The target is a DUF3887 domain-containing protein from Corynebacterium.

Target sequence: MTATKTTHIAELGEKFLRHIINGEEAETVSMISPKLRKALPWSTIYSVWEDVLTETGAFESFDDTQVTSLGGTRTKEPTSQKLLSKILGTSLVITTLKHEAGEWMARVAFDRHENVIGLLILPVDATEFPF

Starting nanobody, numbered sequentially along the chain: QVQLVESGGGLVQAGDSLRLACAASGITFSSAAMGWFRQAPGKEREYIARINPKGDITYYADSVKGRYTISRDNAKNTAYLQMNSLKPEDTANYYCAAFTYEYEPNFFRTKKYWGQGTQVTVSS

Predicted starting complex, target first:
Amino acid sequence: MTATKTTHIAELGEKFLRHIINGEEAETVSMISPKLRKALPWSTIYSVWEDVLTETGAFESFDDTQVTSLGGTRTKEPTSQKLLSKILGTSLVITTLKHEAGEWMARVAFDRHENVIGLLILPVDATEFPF
Amino acid sequence: QVQLVESGGGLVQAGDSLRLACAASGITFSSAAMGWFRQAPGKEREYIARINPKGDITYYADSVKGRYTISRDNAKNTAYLQMNSLKPEDTANYYCAAFTYEYEPNFFRTKKYWGQGTQVTVSS
């Protein structure tokens, strides 16, 4: 039961990232919560992804994909974390993106309806992030 | 205003060493990843080396692995590229880059900044 739900959410997180990796605009946007689409338009996502490719080269694989609750993460940023921890039923997918010349930590937040409500692509050693 | 200023390029002979420096201003340097790229005439820009903000994770292109060392001094806001055993094929304009990170409520984005480049010429 819990393992099946966890596996499903992990697969959605990797699916979302795979759509970005493959440049699949419509598929990416369809997974994003309607409320977030103006704040996280495809042009922003694509620009972020292009910068990742510039810094570290081509994507190779995911590694160590994990699922947790958004409010139960190690990252307890006072303003952002406290606000986000009030969102009931949220999930956070955390995975490593392995690239030719570096690694990134990707964090994909989902609401209780399985729509994306947050995306972070950070250096693996980042110490400051909102979720 | 973000500025990256490279220095240390020049004309050297094959087998020589050079040390490039990239002095950064206008960013929180200790939170930025730093990279070195090069571009030879008629070739595409080549990724050479990257160092994370803390300085404990580095990456190198195969063409320079074992000969080049990237480092950083966060107290001086400066990244370095030590280039040993230089070869004529290392001749290029060398650019440093800084990668900074901005926090938004629902996403995180990266920004990149480039230096103007410093020429390294290796004669045989």
């Amino acid at each position: 039961m819990t393992a099946t739900k966890t596996t499903h959410i992990a697969e959605l997180g990797e699916k979302f990232l795979r759509h970005i990796i493959n440049g699949e605009e419509a598929e990416t946007v369809s997974m994003i919560s309607p409320k977030l689409r103006k704040a996280l338009p495809w042009s922003t996502i694509y620009s972020v992804w292009e910068d990742v490719l510039t810094e570290t080269g081509a994507f190779e694989s995911f590694d160590d994909t994990q699922v947790t609750s958004l409010g139960g993460t190690r990252t307890k940023e006072p303003t952002s974390q406290k606000l986000l921890s009030k969102i009931l039923g949220t999930s956070l997918v955390i995975t490593t993106l392995k690239h030719e010349a570096g690694e990134w930590m990707a964090r994909v937040a989902f609401d209780r309806h399985e729509n994306v409500i947050g995306l972070l692509i950070l250096p693996v050693d980042a110490t400051e992030f909102p979720f | 205003q973000v500025q990256l200023v490279e220095s240390g390029g020049g004309l050297v002979q094959a087998g020589d060493s050079l040390r490039l420096a990239c002095a950064a201003s206008g960013i929180t340097f200790s939170s930025a990843a730093m990279g070195w790229f090069r571009q030879a005439p008629g070739k595409e820009r080549e990724y050479i080396a990257r160092i994370n903000p803390k300085g404990d994770i580095t990456y190198y292109a195969d063409s320079v692995k074992g000969r080049y060392t990237i480092s950083r001094d966060n107290a001086k806001n400066t990244a370095y590229l030590q280039m040993n055993s230089l070869k004529p094929e290392d001749t290029a304009n060398y650019y440093c880059a800084a990668f900074t990170y901005e926090y938004e409520p629902n996403f995180f984005r990266t920004k990149k900044y480039w230096g103007q480049g410093t020429q390294v010429t290796v004669s045989s």

Nothing here is measured: the structures are computed, and each effect comes from comparing predicted interfaces.

Problem: In the binder's CDR3, Phe107 rests against target Leu40 and Thr44. What does Phe107Tyr do?

Solution: The mutation is predicted to be beneficial and is carried forward. Tyrosine keeps those contacts and also reaches target Val48. The added hydroxyl probably lets the ring cover more of this largely nonpolar, helical patch.

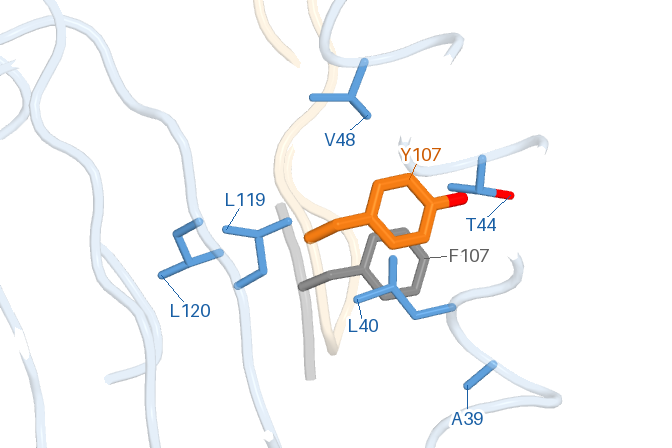
Phe107Tyr beside target Leu40, Thr44 and Val48, with the old side chain gray, the new one orange and target residues blue. The close-ups each come from a single predicted structure, whose polar contacts are dashed; the text follows the consensus of the predictions, so the two can differ.

Problem: Binder Arg50, in CDR2, forms a salt bridge with target Glu55 and touches Thr56, while Tyr107 covers target Leu40, Thr44 and Val48. How does Arg50Lys with Tyr107Pro fare?

Solution: Predicted affinity is far lower, and the pair is discarded. The mutant cannot be placed reliably on the target. Lysine has less reach than arginine, and proline removes the aromatic ring and constrains the backbone, so either could be responsible.

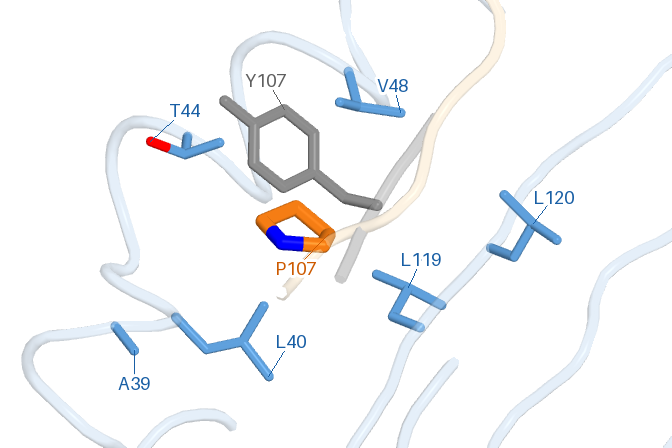
Tyr107Pro with target Leu40, Thr44 and Val48.

Problem: Binder Tyr103, in CDR3, contacts target Leu122 and Glu128 and hydrogen-bonds to the Glu128 backbone. What follows from Tyr103Pro?

Solution: It is predicted to diminish binding and is set aside. The binding arrangement becomes uncertain, perhaps because this version of the loop depends on tyrosine's contacts or accommodates proline poorly.

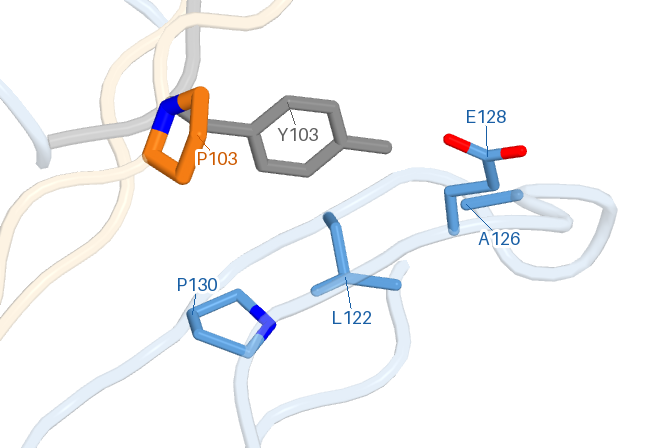
Tyr103Pro with target Leu122, Glu128 and Pro130.

Problem: Binder Glu104, in CDR3, has no consistent contact with the target. What is the effect of Glu104Tyr?

Solution: The mutation is predicted to be neutral, so the best design so far stands. The ring only grazes target Pro130, and the position seems too peripheral for extra bulk to matter.

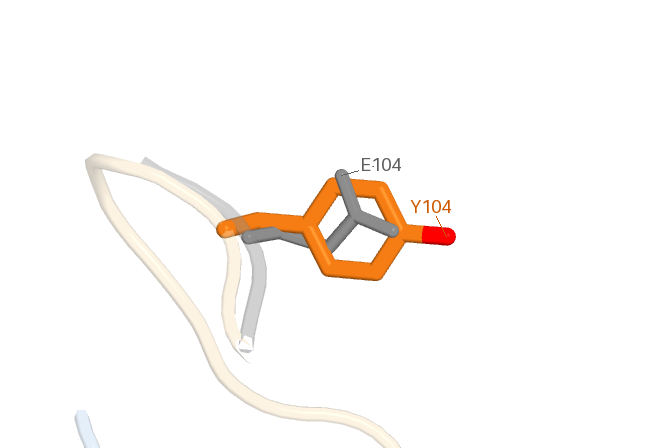
Glu104Tyr, with no target residue near enough to be drawn.

Problem: Binder Ile57, in CDR2, makes no lasting target contact, and Thr110, in CDR3, only brushes target Asp51, Glu55 and Trp104. What happens with Ile57Lys and Thr110His together?

Solution: The pair is expected to enhance affinity, and both are kept. Lys57 just skims target Val124. His110 lies against target Asp51 and Trp104 and hydrogen-bonds to the Ile121 backbone, spanning helix and strands. Its polar ring plausibly fills space that threonine leaves open, though neither mutation is tested alone.

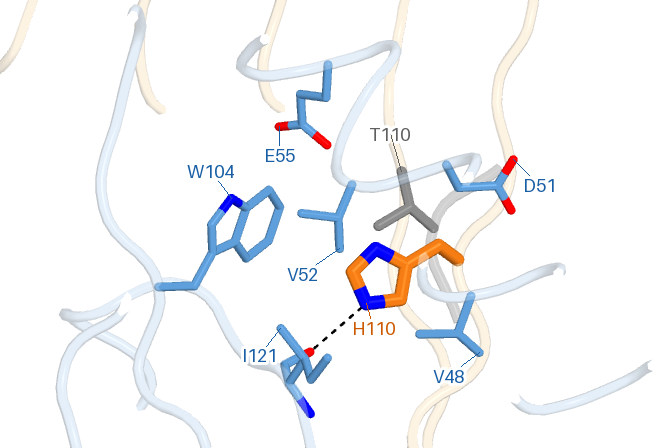
Thr110His among target Asp51, Glu55, Trp104 and Ile121.

Problem: Binder Tyr103 now leans on target Pro130. Its CDR3 neighbor Asn106 hydrogen-bonds to the backbone of target Ile117 and pairs, backbone to backbone, with Leu119. What do Tyr103Pro and Asn106Leu do?

Solution: The predicted effect is positive, and both join the best design so far. Leu106 gives up the Ile117 bond but retains the backbone pairing and meets target Leu36 and Ala39, nonpolar partners that suit leucine. Pro103 makes no consistent contact in this mutant. Since proline is unfavorable alone in the earlier design, either Leu106 outweighs its cost or the altered loop now accommodates it.

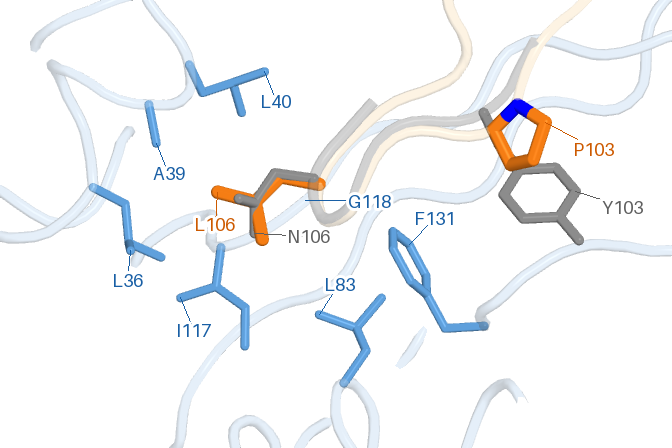
Asn106Leu and Tyr103Pro, with target residues including Leu36, Ala39 and Ile117.

Problem: Binder Phe108, in CDR3, touches target Leu122, Phe129 and Pro130. How does Phe108Ile compare?

Solution: Predicted affinity is higher, and the mutation is retained. Isoleucine leaves target Phe129 and Pro130 and settles on Leu120 and Leu122. A compact side chain, branched near the backbone, may fit these strand leucines better than a flat ring. Elsewhere, the backbone of binder Lys54 gains a hydrogen bond to target Asp125.

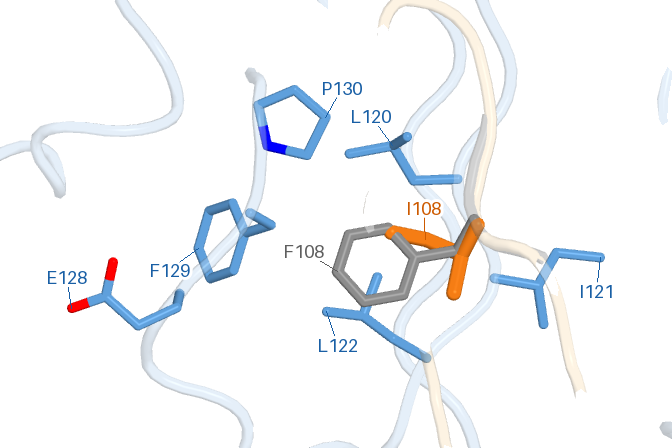
Phe108Ile with target Leu120, Leu122, Phe129 and Pro130.

Problem: Binder His110 contacts target Asp51 and Trp104 and bonds to the Ile121 backbone. What does His110Arg do?

Solution: It is predicted to be deleterious, so histidine stays. Arginine keeps those interactions, reaches target Val48 and forms a salt bridge with Glu55. However, binder Arg50 loses its packing against Glu55, and Tyr107 its contact with Val48. The longer side chain may crowd neighbors that already serve these target residues.

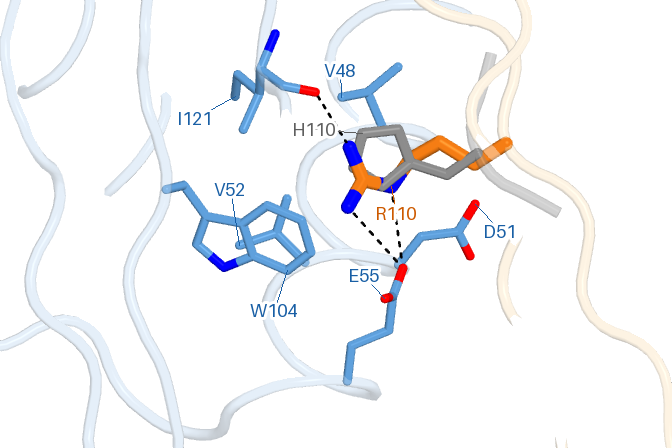
His110Arg among target Val48, Asp51, Glu55, Trp104 and Ile121.

Problem: Binder Pro105, in CDR3, lightly touches target Leu83, Pro130 and Phe131. What comes of Pro105Gly?

Solution: Predicted affinity is essentially unchanged, and proline remains. Glycine makes the same faint contacts, suggesting that neither the ring nor its rigidity contributes much here.

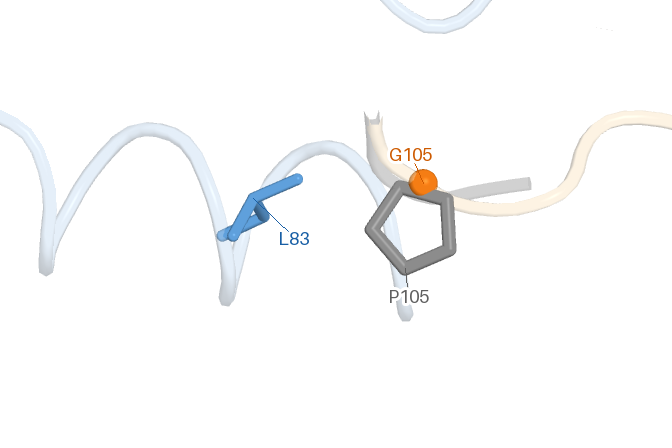
Pro105Gly near target Leu83.

Problem: Binder Glu104 grazes target Pro130, and Tyr107 lies across target Leu40, Thr44 and Val48. What is the result of Glu104Tyr with Tyr107Asp?

Solution: This mutant is expected to reduce affinity and is dropped. Tyr104 remains marginal, while Asp107 holds on to target Leu40 alone. Because Glu104Tyr is neutral in an earlier design, the likelier cause is a short, charged side chain replacing the ring on a largely nonpolar patch.

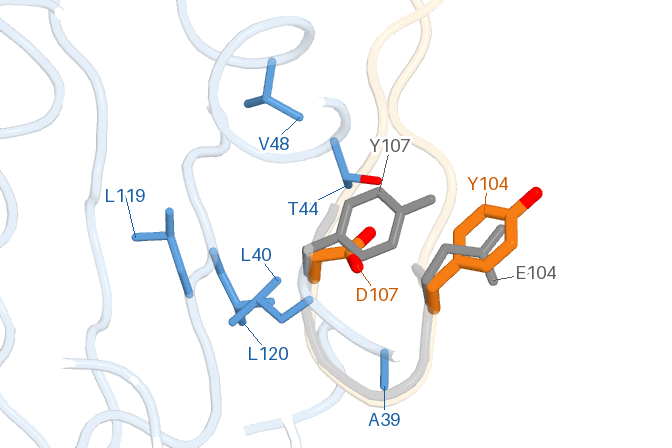
Tyr107Asp and Glu104Tyr, with target Leu40, Thr44 and Val48.

Problem: Binder Pro105 skims target Leu83, Pro130 and Phe131, and Ile108 sits on target Leu120 and Leu122. How do Pro105Val and Ile108Trp fare together?

Solution: The predicted effect is negative, and neither is adopted. Val105 presses on target Leu83, and Trp108 meets the same leucines as isoleucine, but binder Tyr107 loses target Val48 and binder Lys54 loses its bond to Asp125. Tryptophan's bulk may displace the binder, although valine could also contribute.

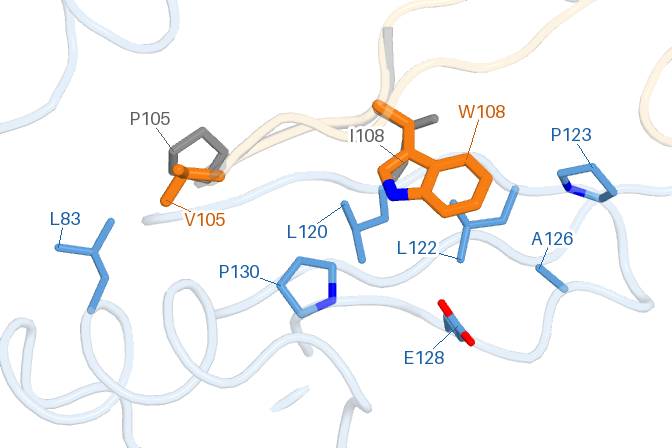
Ile108Trp and Pro105Val with target Leu83, Leu120 and Leu122.

Problem: Binder Phe99, in CDR3, rests on target Glu55, and Ile108 on target Leu120 and Leu122. What happens with Phe99Tyr and Ile108Leu?

Solution: Together they are predicted to diminish binding, leaving the best design so far in place. Both new residues keep their predecessors' partners. Yet binder Tyr47, in the framework, loses its hold on target Glu55, and binder Lys112 loses its salt bridge to target Asp51. The added hydroxyl or the shifted branch point may disturb the fit along this helix, but their effects cannot be separated.

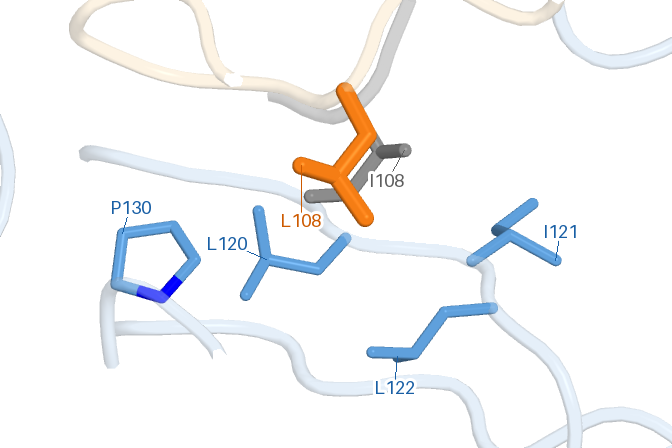
Ile108Leu beside target Leu120 and Leu122.

Problem: Binder Tyr59, in CDR2, lies against Ala101 in a target loop. What does Tyr59His do?

Solution: The predicted effect is negligible, and tyrosine stays. Histidine keeps the Ala101 contact and hydrogen-bonds to the backbone of target Glu100. That gain may be offset as binder Tyr47 and Lys54 lose their bonds to target Glu55 and Asp125, respectively.

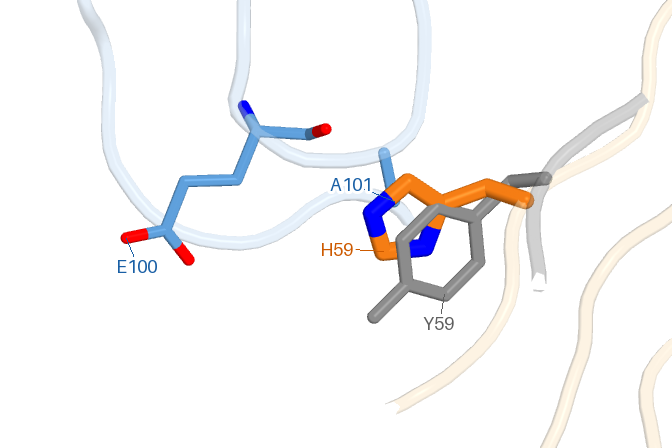
Tyr59His with target Glu100 and Ala101.

Problem: Binder His110 sits against target Asp51 and Trp104, hydrogen-bonded to the Ile121 backbone. How does His110Leu compare?

Solution: Predicted affinity is lower, and the mutation is not kept. Leucine touches target Asp51, Val52 and Trp104, but its side chain cannot form the Ile121 bond. Since arginine makes that bond and is also unfavorable, the site appears to need both polarity and modest size.

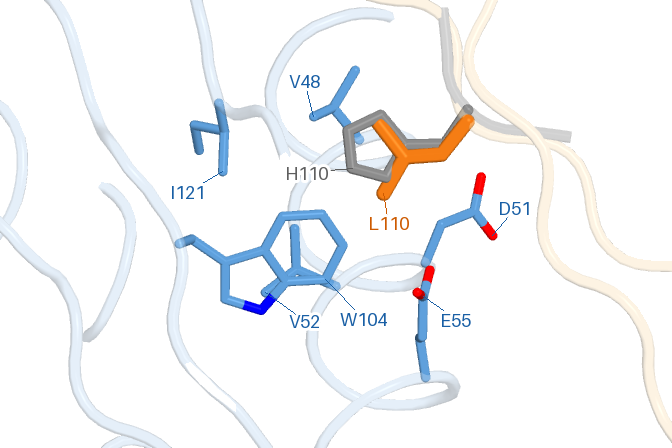
His110Leu among target Asp51, Val52, Trp104 and Ile121.

Problem: The backbone of binder Lys54, in CDR2, hydrogen-bonds to target Asp125, while binder Glu104 brushes target Pro130. What follows from Lys54His with Glu104Lys?

Solution: The pair is predicted to be neutral and is not carried forward. His54 keeps the backbone bond and adds packing and a further hydrogen bond with Asp125, while Lys104 stays peripheral. Binder Asp56 also comes close to target Asp125, and repulsion between these like charges may cancel the gain.

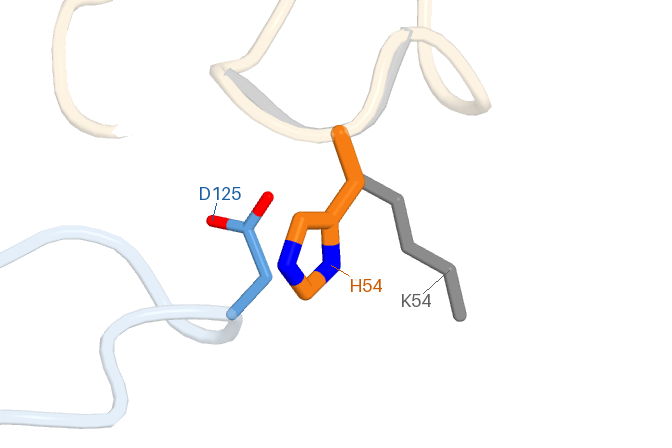
Lys54His next to target Asp125.

The best design overall carries Ile57Lys, Tyr103Pro, Asn106Leu, Phe107Tyr, Phe108Ile and Thr110His. Its interface is modelled with confidence, and its predicted binding is far stronger than the starting nanobody's.

Final sequence: QVQLVESGGGLVQAGDSLRLACAASGITFSSAAMGWFRQAPGKEREYIARINPKGDKTYYADSVKGRYTISRDNAKNTAYLQMNSLKPEDTANYYCAAFTYEPEPLYIRHKKYWGQGTQVTVSS

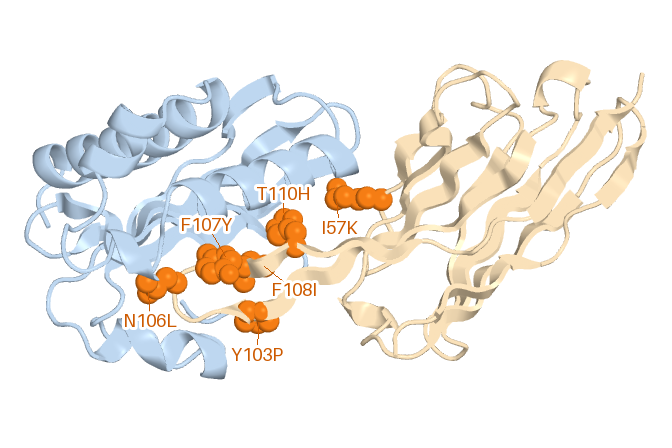
The final complex, with the target pale blue, the binder pale orange and side chains that differ from the start shown as orange spheres.

The predictions favor a binder whose CDR3 fits closely between the target's helices and strands. They favor tyrosine at binder position 107, over target Leu40, Thr44 and Val48, and isoleucine at 108, on target Leu120 and Leu122. Histidine is preferred at 110, where it contacts target Asp51 and Trp104 and bonds to the Ile121 backbone. Leucine at 106, assessed only together with Pro103, meets target Leu36 while pairing its backbone with Leu119.

The favored design also keeps binder Tyr47, Arg50, Phe99 and Tyr101 around target Glu55, and binder Lys112 paired with target Asp51, though none is tested individually. Binder positions 54, 59, 104 and 105 tolerate some substitutions without predicted gain. The predictions argue against arginine or leucine at 110 and, less directly, against aspartate or proline at 107 and large rings at 108. New contacts appear to help little when they cost neighboring residues their own.